Student: Which surface of the target does this nanobody cover?

Tutor: A helical face of a FlgN family protein from Desulfurobacterium thermolithotrophum, where leucines and isoleucines lie among glutamates. The structures are computed and every binding outcome is inferred from them, with nothing measured.

Student: The target sequence is: MDVIKVLENFKSLLIKEKSLLIKGVIDEETTNELSQLEKKKLDILSELSQLDVKALKQYSSLLREIEQLNKEIESLILNNLHFIESILKEIFPERETVYGSDGKNLGEVSIFNRKI

The starting nanobody is: QVQLQESGGGLVQAGGSLRLSCAASGSNFRLRTMGWYRQAPGKQRELLASIGVYGSKTYADSVKDRFTISRDNAKNTVYLQINSLKPEDTAVYYCNSKSRGIFGPPEEYWGQGTQVTVSS

Structure prediction before any mutation:
Amino acid sequence: MDVIKVLENFKSLLIKEKSLLIKGVIDEETTNELSQLEKKKLDILSELSQLDVKALKQYSSLLREIEQLNKEIESLILNNLHFIESILKEIFPERETVYGSDGKNLGEVSIFNRKI
Amino acid sequence: QVQLQESGGGLVQAGGSLRLSCAASGSNFRLRTMGWYRQAPGKQRELLASIGVYGSKTYADSVKDRFTISRDNAKNTVYLQINSLKPEDTAVYYCNSKSRGIFGPPEEYWGQGTQVTVSS
Repeated sequence: MDVIKVLENFKSLLIKEKSLLIKGVIDEETTNELSQLEKKKLDILSELSQLDVKALKQYSSLLREIEQLNKEIESLILNNLHFIESILKEIFPERETVYGSDGKNLGEVSIFNRKI
Repeated sequence: QVQLQESGGGLVQAGGSLRLSCAASGSNFRLRTMGWYRQAPGKQRELLASIGVYGSKTYADSVKDRFTISRDNAKNTVYLQINSLKPEDTAVYYCNSKSRGIFGPPEEYWGQGTQVTVSS
């Protein structure tokens, strides 16, 4: 098993999942893509569970990026912010802005509960 | 803290159907993978169906074409429709909830179970 390749694949799945949630399109195609991403993530987690913890420690920076992305995704799911972010994207295409009723940027870990 | 309450079990004739419900308390239902298991007397508990955060479904081969899992996030409830029931489906049916964790053991919760008894 090539651990760094597996972790990079997992990170890419999270990036794709986040982009679909921020896009805010609720249709059958998007729901199917999200479901396929979830299935692929579970397969990778099953592979990673077979590793010695020592094999993972050398990738601490990448693991922190993965944790950050996952927390952002969890917040998007729980708070139903994808509708609000869809509207903000239509108003401010391309670049994210500081927004929301709480005054935080929706793409940041600091938005959701992490100190920097 | 998650509490799971199953309902809808009972006695039914072979060929019949039941719909099991599992109401979940607490927050974060939308983040949880929900599942149904069963345990017959003298047997190991077995996974029957699971449903992911975005609705992806998995079924055991033994029940694939007779059972259907679904979830209602607005009601914090997961369902198992069990059709074409056979006497060998007699068991206690359990609801299961697993959190969406990445770097630690997922939090796992079980309901008390509901009895399904299929008579011939």

Numbering is sequential along each chain, without an antibody scheme. Where do the loops sit?

Tutor: CDR1 lies by target E74, I77 and L78, CDR2 by target E17, L34 and E38, and CDR3 reaches target F10, L63 and I66. Each trial makes substitutions in the incumbent, the best nanobody so far, and is compared with it.

Student: Trial 1 is L31D/Y54Q/G55A/G101L. L31 rests on target E74, I77 and L78, and Y54 hydrogen-bonds to target E17. What happens?

Tutor: Predicted binding is much weaker, and no reliable pose emerges. Burying aspartate beside a glutamate and removing an aromatic ring are both plausible costs.

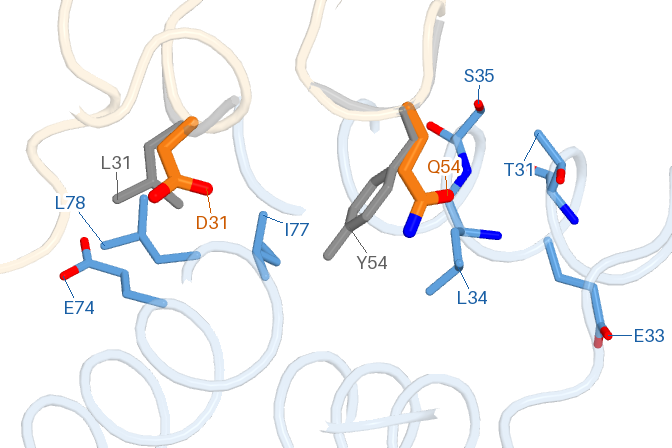
Y54Q and L31D are overlaid on the earlier pose near target L34, S35, E74 and I77, with old side chains gray, new ones orange and target residues blue. In every panel, a dashed line is a polar contact in that particular model; only those that persist from model to model count as bonds in the text.

Student: Trial 2 is V53I/S56G/R100D. V53 touches target I77, S56 grazes target S35, and R100 forms salt bridges with target E17 and E38.

Tutor: Predicted affinity is higher, making this the incumbent. The nanobody shifts, bringing I53 against target E38 and Y54 against target L21. D100 touches target L42 but sits near the like charge of target E38, so the new packing may outweigh poorer electrostatics.

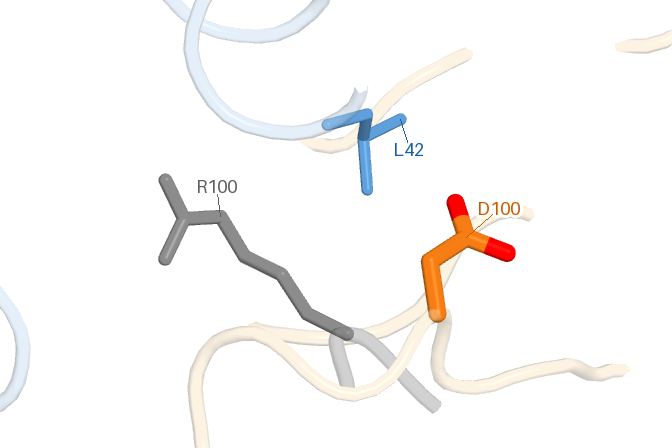
R100D is shown beside target L42.

Student: Trial 3 is L31I/G101S/I102P. L31 meets target E74, I77 and L78, G101 grazes target L45, and I102 touches target K41, L42 and L45, with a backbone hydrogen bond to target N70.

Tutor: The predicted effect is negative. I31 keeps the same partners, but in the shifted pose P102 retains only target L45. Proline lacks a backbone NH, which may explain the lost bond.

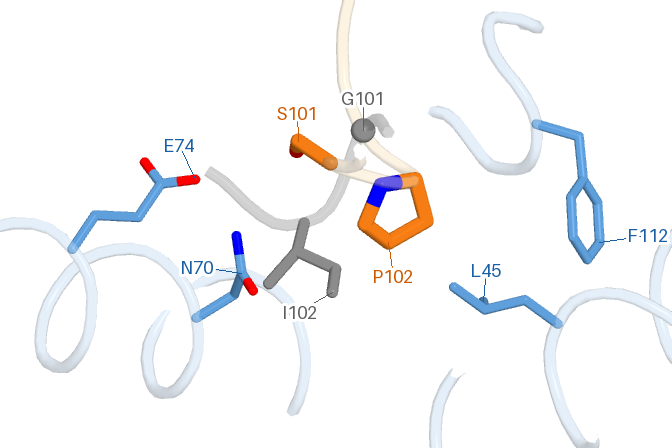
I102P and G101S appear with target L45, N70 and E74.

Student: What about trial 4, T33V/Y54V? T33 brushes target E38, while Y54 bonds to target E17 and lies against target L21, L34 and I77.

Tutor: Predicted affinity is far lower, with no dependable placement. Valine has neither tyrosine's reach nor its hydroxyl, a likely cause, though T33V could contribute.

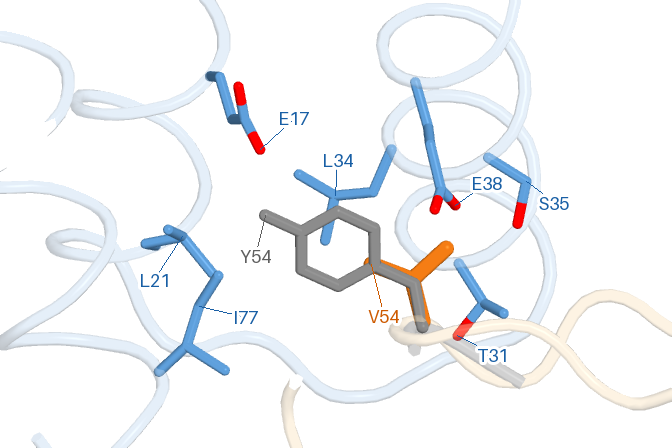
Y54V is overlaid on the earlier pose among target E17, L21, L34 and I77.

Student: Trial 5 is R30I/D100Y. R30 lies on target I77 and L78, and D100 on target L42, near target E38.

Tutor: Predicted binding is essentially unchanged, so the incumbent stays. I30 adds target L81 and Y100 removes the charge repulsion, but Y54 loses target L21 and I102 loses target K41 and L42. Gains and losses may cancel.

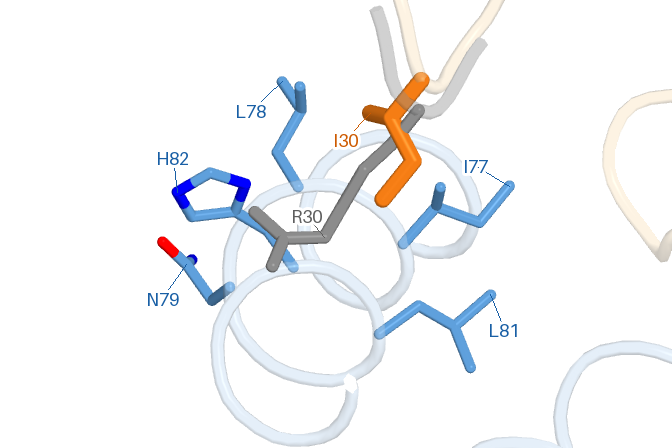
R30I is shown with target I77, L78 and L81.

Student: Trial 6 is N28Y/S99Y. N28 touches target L78, and S99 has no consistent partner.

Tutor: The pair is computed to be favorable and is carried forward. Y28 stays on target L78, while Y99 leans on and hydrogen-bonds to target E74. As the pose adjusts, backbone hydrogen bonds link I53 to target E38 and G56 to target S35. Tyrosine probably spans a gap that serine cannot, though either substitution could supply the gain.

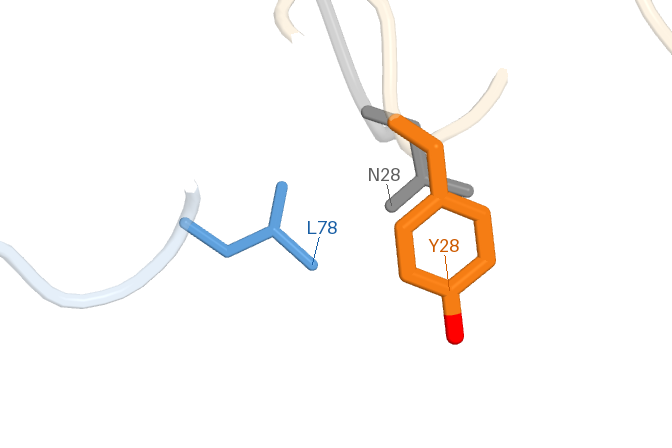
N28Y is shown beside target L78.

Student: Trial 7 is I53V/G56S/Y99S/I102P. The first three positions make those hydrogen bonds, and I102 contacts target F10, L45, I66 and N70.

Tutor: Predicted binding is much weaker. All three bonds disappear, and P102 loses target F10 and I66. Its new backbone bond with target F112 apparently cannot compensate.

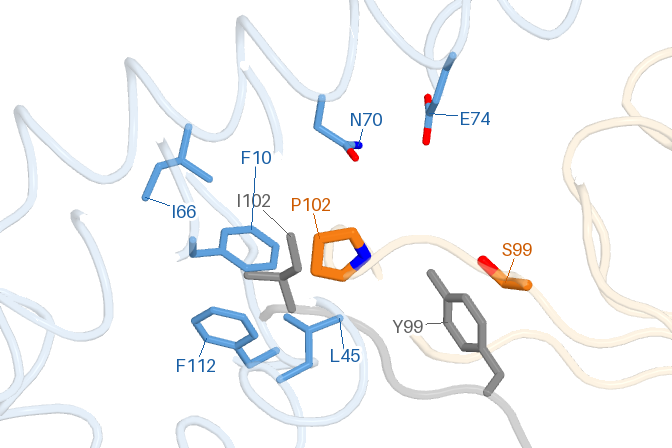
I102P and Y99S appear with target F10, L45, E74 and F112.

Student: Trial 8 is R30I/L31Y/Y54A. R30 now only skims target I77 and N80, L31 covers target E74, I77 and L78, and Y54 bonds to target E17.

Tutor: The predicted effect is strongly negative, and the pose is uncertain. Alanine probably leaves a cavity, while tyrosine at 31 may crowd the helix.

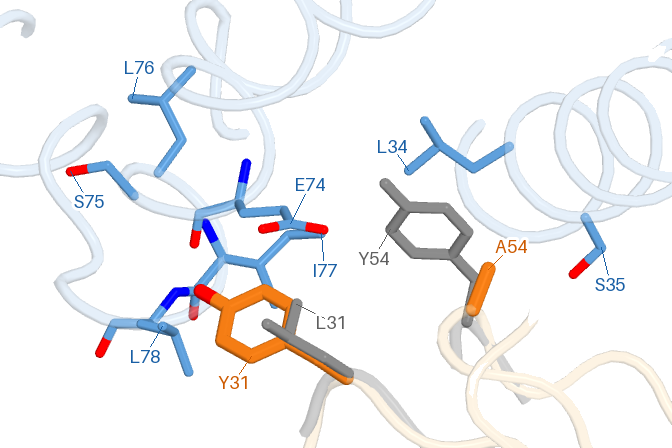
L31Y and Y54A are overlaid on the earlier pose near target L34, E74, I77 and L78.

Student: Trial 9 is T58D/D100R/G101P/I102A. T58 and G101 lack steady partners, D100 skims target L42 and L45, and I102 contacts target F10, L45, I66 and N70.

Tutor: Predicted binding is stronger, and all four enter the incumbent. D58 forms a salt bridge with target K39, R100 lies on target L42, P101 grazes target L45, and A102 keeps target F10 and L45. The new charge pair may help, as may a loop stiffened by proline, but neither is tested alone.

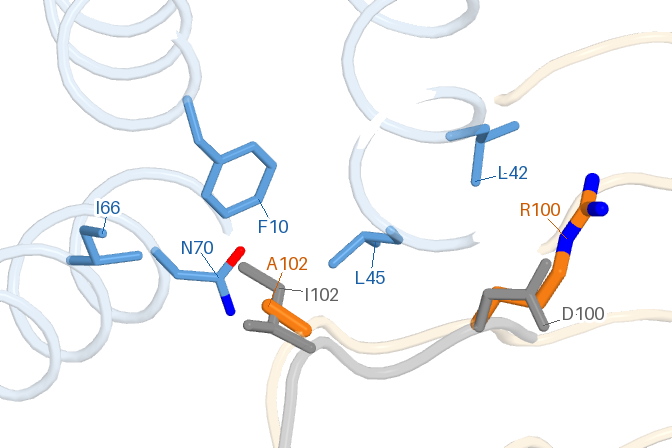
I102A and D100R appear with target F10, L42 and L45.

Student: Trial 10 is Y28L/Y54H/G56N/F103Y. Y28 touches target L78, Y54 and G56 bond to target E17 and S35 respectively, and F103 rests on target L63, I66 and E67.

Tutor: This is computed to be highly unfavorable, without a trustworthy pose. Histidine may fill tyrosine's site poorly, and a hydroxyl at 103 may suit its largely nonpolar surroundings badly.

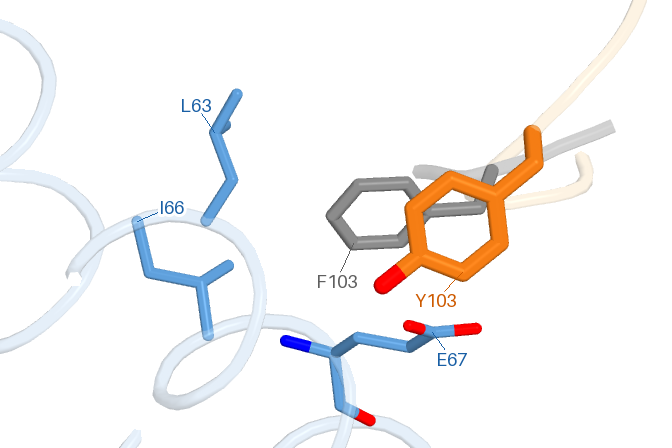
F103Y is overlaid on the earlier pose by target L63, I66 and E67.

Student: And trial 11, Y28F/Y54W/A102L/F103R? Y28, Y54 and F103 have those same partners, and A102 touches target F10 and L45.

Tutor: Predicted affinity is lower. F28 keeps target L78, and L102 reaches target I66, E67 and N70. W54 retains hydrophobic packing but loses the bond to target E17, while R103 trades target L63 and I66 for a salt bridge with target E67. Those losses probably outweigh the gains.

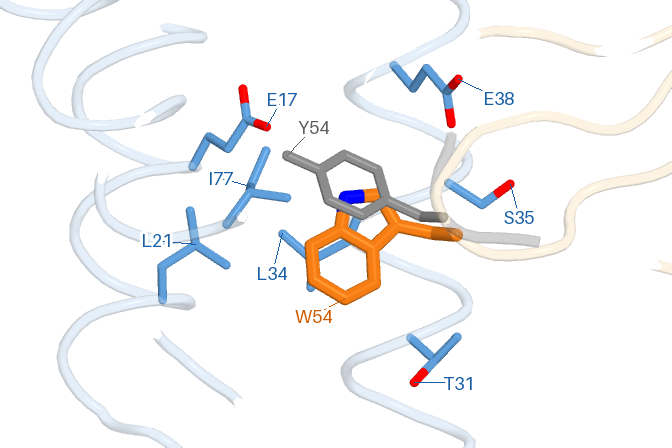
Y54W is shown among target E17, L21, L34 and I77.

Student: Trial 12 is R30A/G52Q/D58L/A102P. R30 grazes target I77, G52 grazes target E38, D58 pairs with target K39, and A102 meets target F10 and L45.

Tutor: The predicted effect is large and negative. The salt bridge goes, P102 exchanges target L45 for N70, and binder I53 and G56 lose their backbone hydrogen bonds. Glutamine's bulk at 52 may displace CDR2.

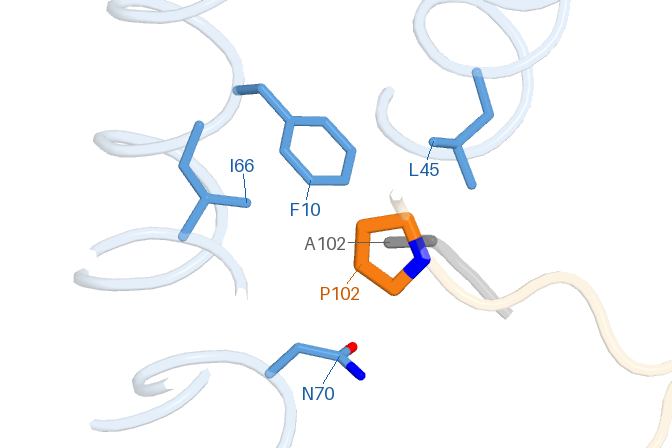
A102P appears with target F10, L45 and N70.

Student: Trial 13 is L31F/G52H/I53L/D58W. L31 sits on target E74, I77 and L78, G52 and I53 adjoin target E38, and D58 pairs with target K39.

Tutor: Predicted binding is far weaker, and the nanobody cannot be placed confidently. Three added rings may overcrowd the interface, and tryptophan cannot replace the salt bridge.

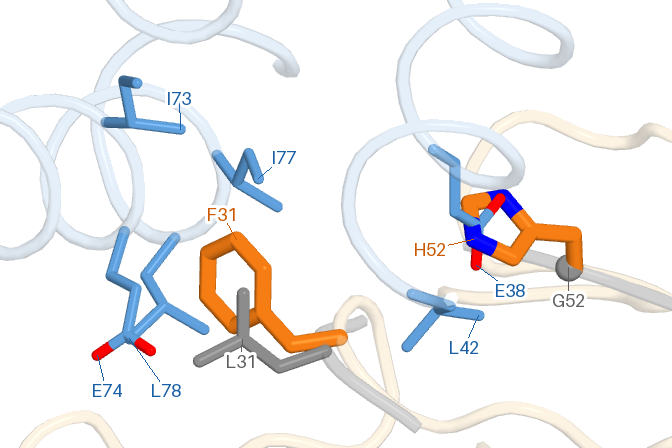
L31F and G52H are overlaid on the earlier pose near target E38, L42, E74 and I77.

Student: Trial 14 is G52L/G55N/Y99N/F103Y. The glycines brush target E38 and S35, Y99 bonds to target E74, and F103 meets target L63, I66 and E67.

Tutor: Predicted affinity is much lower. L52 gains packing against target E38, K39 and L42, but the pose moves, N99 has no stable partner, and Y103 keeps only target L63. The added contact seems not to repay the loosening of CDR3.

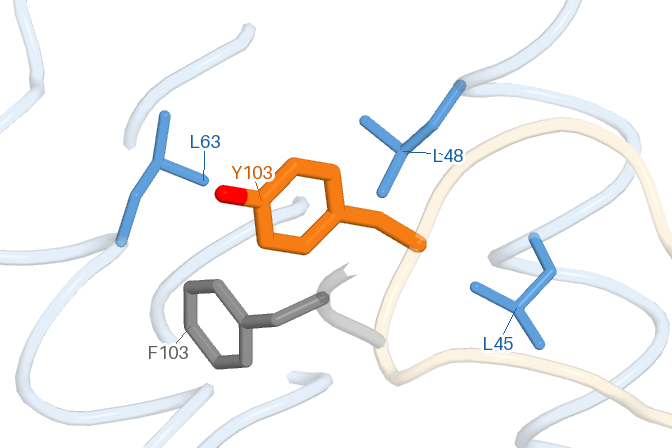
F103Y is shown with target L45, L48 and L63.

Student: How does trial 15, R30K/G52E/I53Y/F103R, fare? R30 skims target I77, G52 and I53 adjoin target E38, and F103 covers target L63, I66 and E67.

Tutor: It is computed to be very unfavorable, leaving no reliable pose. Binder E52 may repel target E38, and arginine probably replaces phenylalanine's packing poorly.

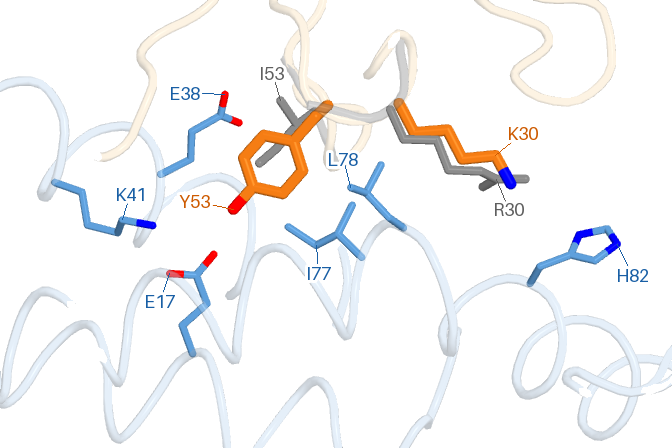
I53Y and R30K are overlaid on the earlier pose near target E17, E38, I77 and L78.

Student: Trial 16 is L31F/R100F/F103A. L31 touches target E74, I77 and L78, R100 target L42, and F103 target L63, I66 and E67.

Tutor: Predicted binding is much weaker. F31 keeps its partners, F100 moves to target L45, and A103 retains only target E67. Y28 also leaves target L78. Lost hydrophobic packing is a likely cost.

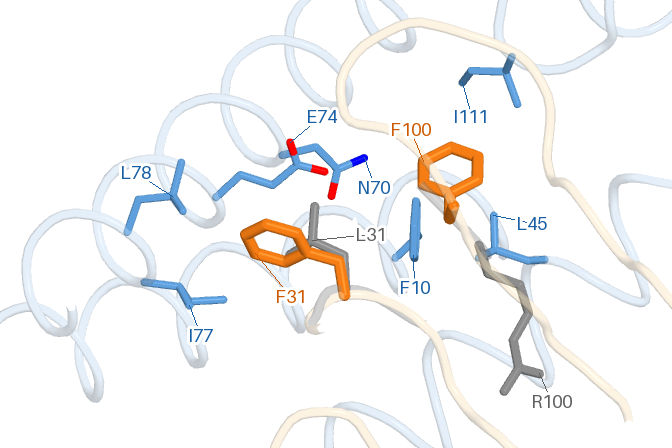
L31F and R100F appear with target L45, E74, I77 and L78.

Student: Trial 17 is I53K/Y54D/P101L. I53 bonds to target E38, Y54 bonds to target E17 amid nonpolar neighbors, and P101 skims target L45.

Tutor: The predicted effect is strongly negative, with no convincing pose. Aspartate at 54 would put negative charge near target E17 and E38, probably compounding the loss of the ring.

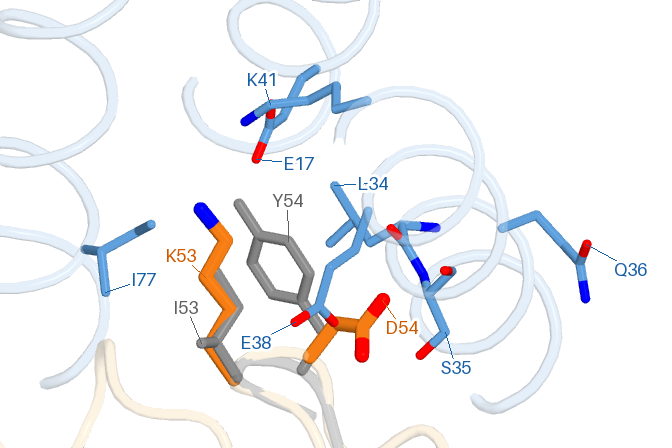
Y54D and I53K are overlaid on the earlier pose near target E17, L34, E38 and K41.

Student: Trial 18 is L31V/G56L/Y99T. L31 lies on target E74, I77 and L78, G56 bonds to target S35, and Y99 to target E74.

Tutor: Predicted affinity is far lower, and placement is uncertain. Valine and threonine may fall short of the helix, while leucine may disturb a turn that glycine allows.

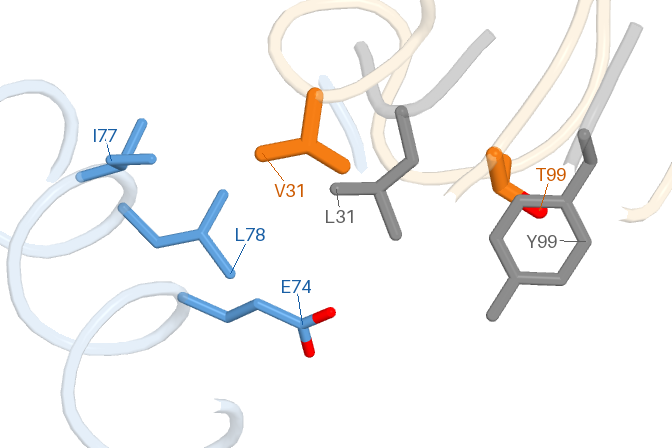
L31V and Y99T are shown with target E74, I77 and L78.

Student: Trial 19 is Y28L/Y54K/F103Y. Y28 touches target L78, Y54 bonds to target E17, and F103 rests on target L63, I66 and E67.

Tutor: The set is computed to be highly unfavorable, with no dependable pose. Lysine could in principle pair with a glutamate, but probably cannot reproduce the ring's broad packing. The other substitutions may also contribute.

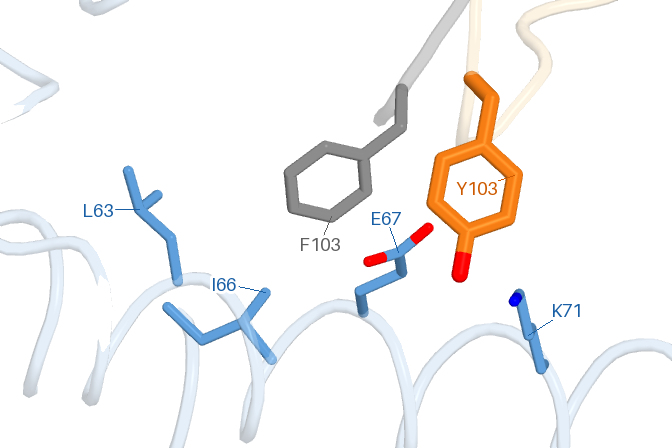
F103Y is overlaid on the earlier pose near target L63, I66, E67 and K71.

Student: Which design is best overall?

Tutor: The one from trial 9, whose predicted binding is far stronger than the starting design's and whose interface is confidently modelled. It carries N28Y/V53I/S56G/T58D/S99Y/G101P/I102A, with position 100 back at arginine.

Its sequence is: QVQLQESGGGLVQAGGSLRLSCAASGSYFRLRTMGWYRQAPGKQRELLASIGIYGGKDYADSVKDRFTISRDNAKNTVYLQINSLKPEDTAVYYCNSKYRPAFGPPEEYWGQGTQVTVSS

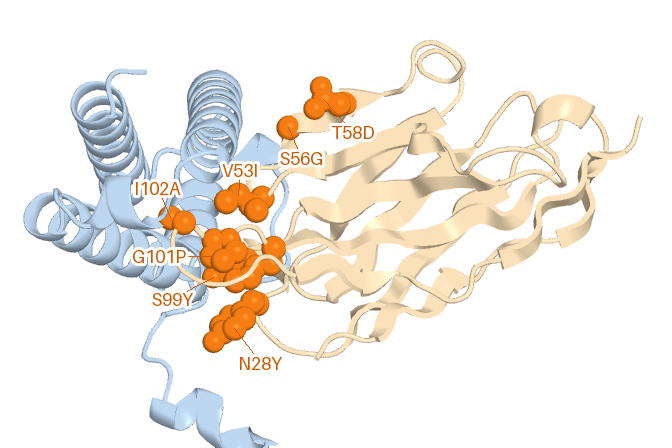
The whole final complex shows the target in pale blue and the binder in pale orange, with side chains that differ from the start as orange spheres.

Student: What does this target want from a binder?

Tutor: The predictions favor three packing anchors: tyrosine at 54, covering target L21, L34 and I77 while bonding to target E17; leucine at 31, on target E74, I77 and L78; and phenylalanine at 103, on target L63 and I66. Every trial replacing one has lower predicted affinity, although substitutions always come in groups, so individual roles are inferred.

Around these, the predictions favor tyrosine at 99 reaching target E74, aspartate at 58 facing target K39, and tyrosine at 28 on target L78. Isoleucine at 53 and glycine at 56 go with backbone hydrogen bonds to target E38 and S35. Alanine suffices at 102 beside target F10 and L45, and position 100 tolerates either charge.

They disfavor larger residues in place of the glycines at 52 and 56, short side chains at 99, proline at 102, and even conservative replacements of the three anchors.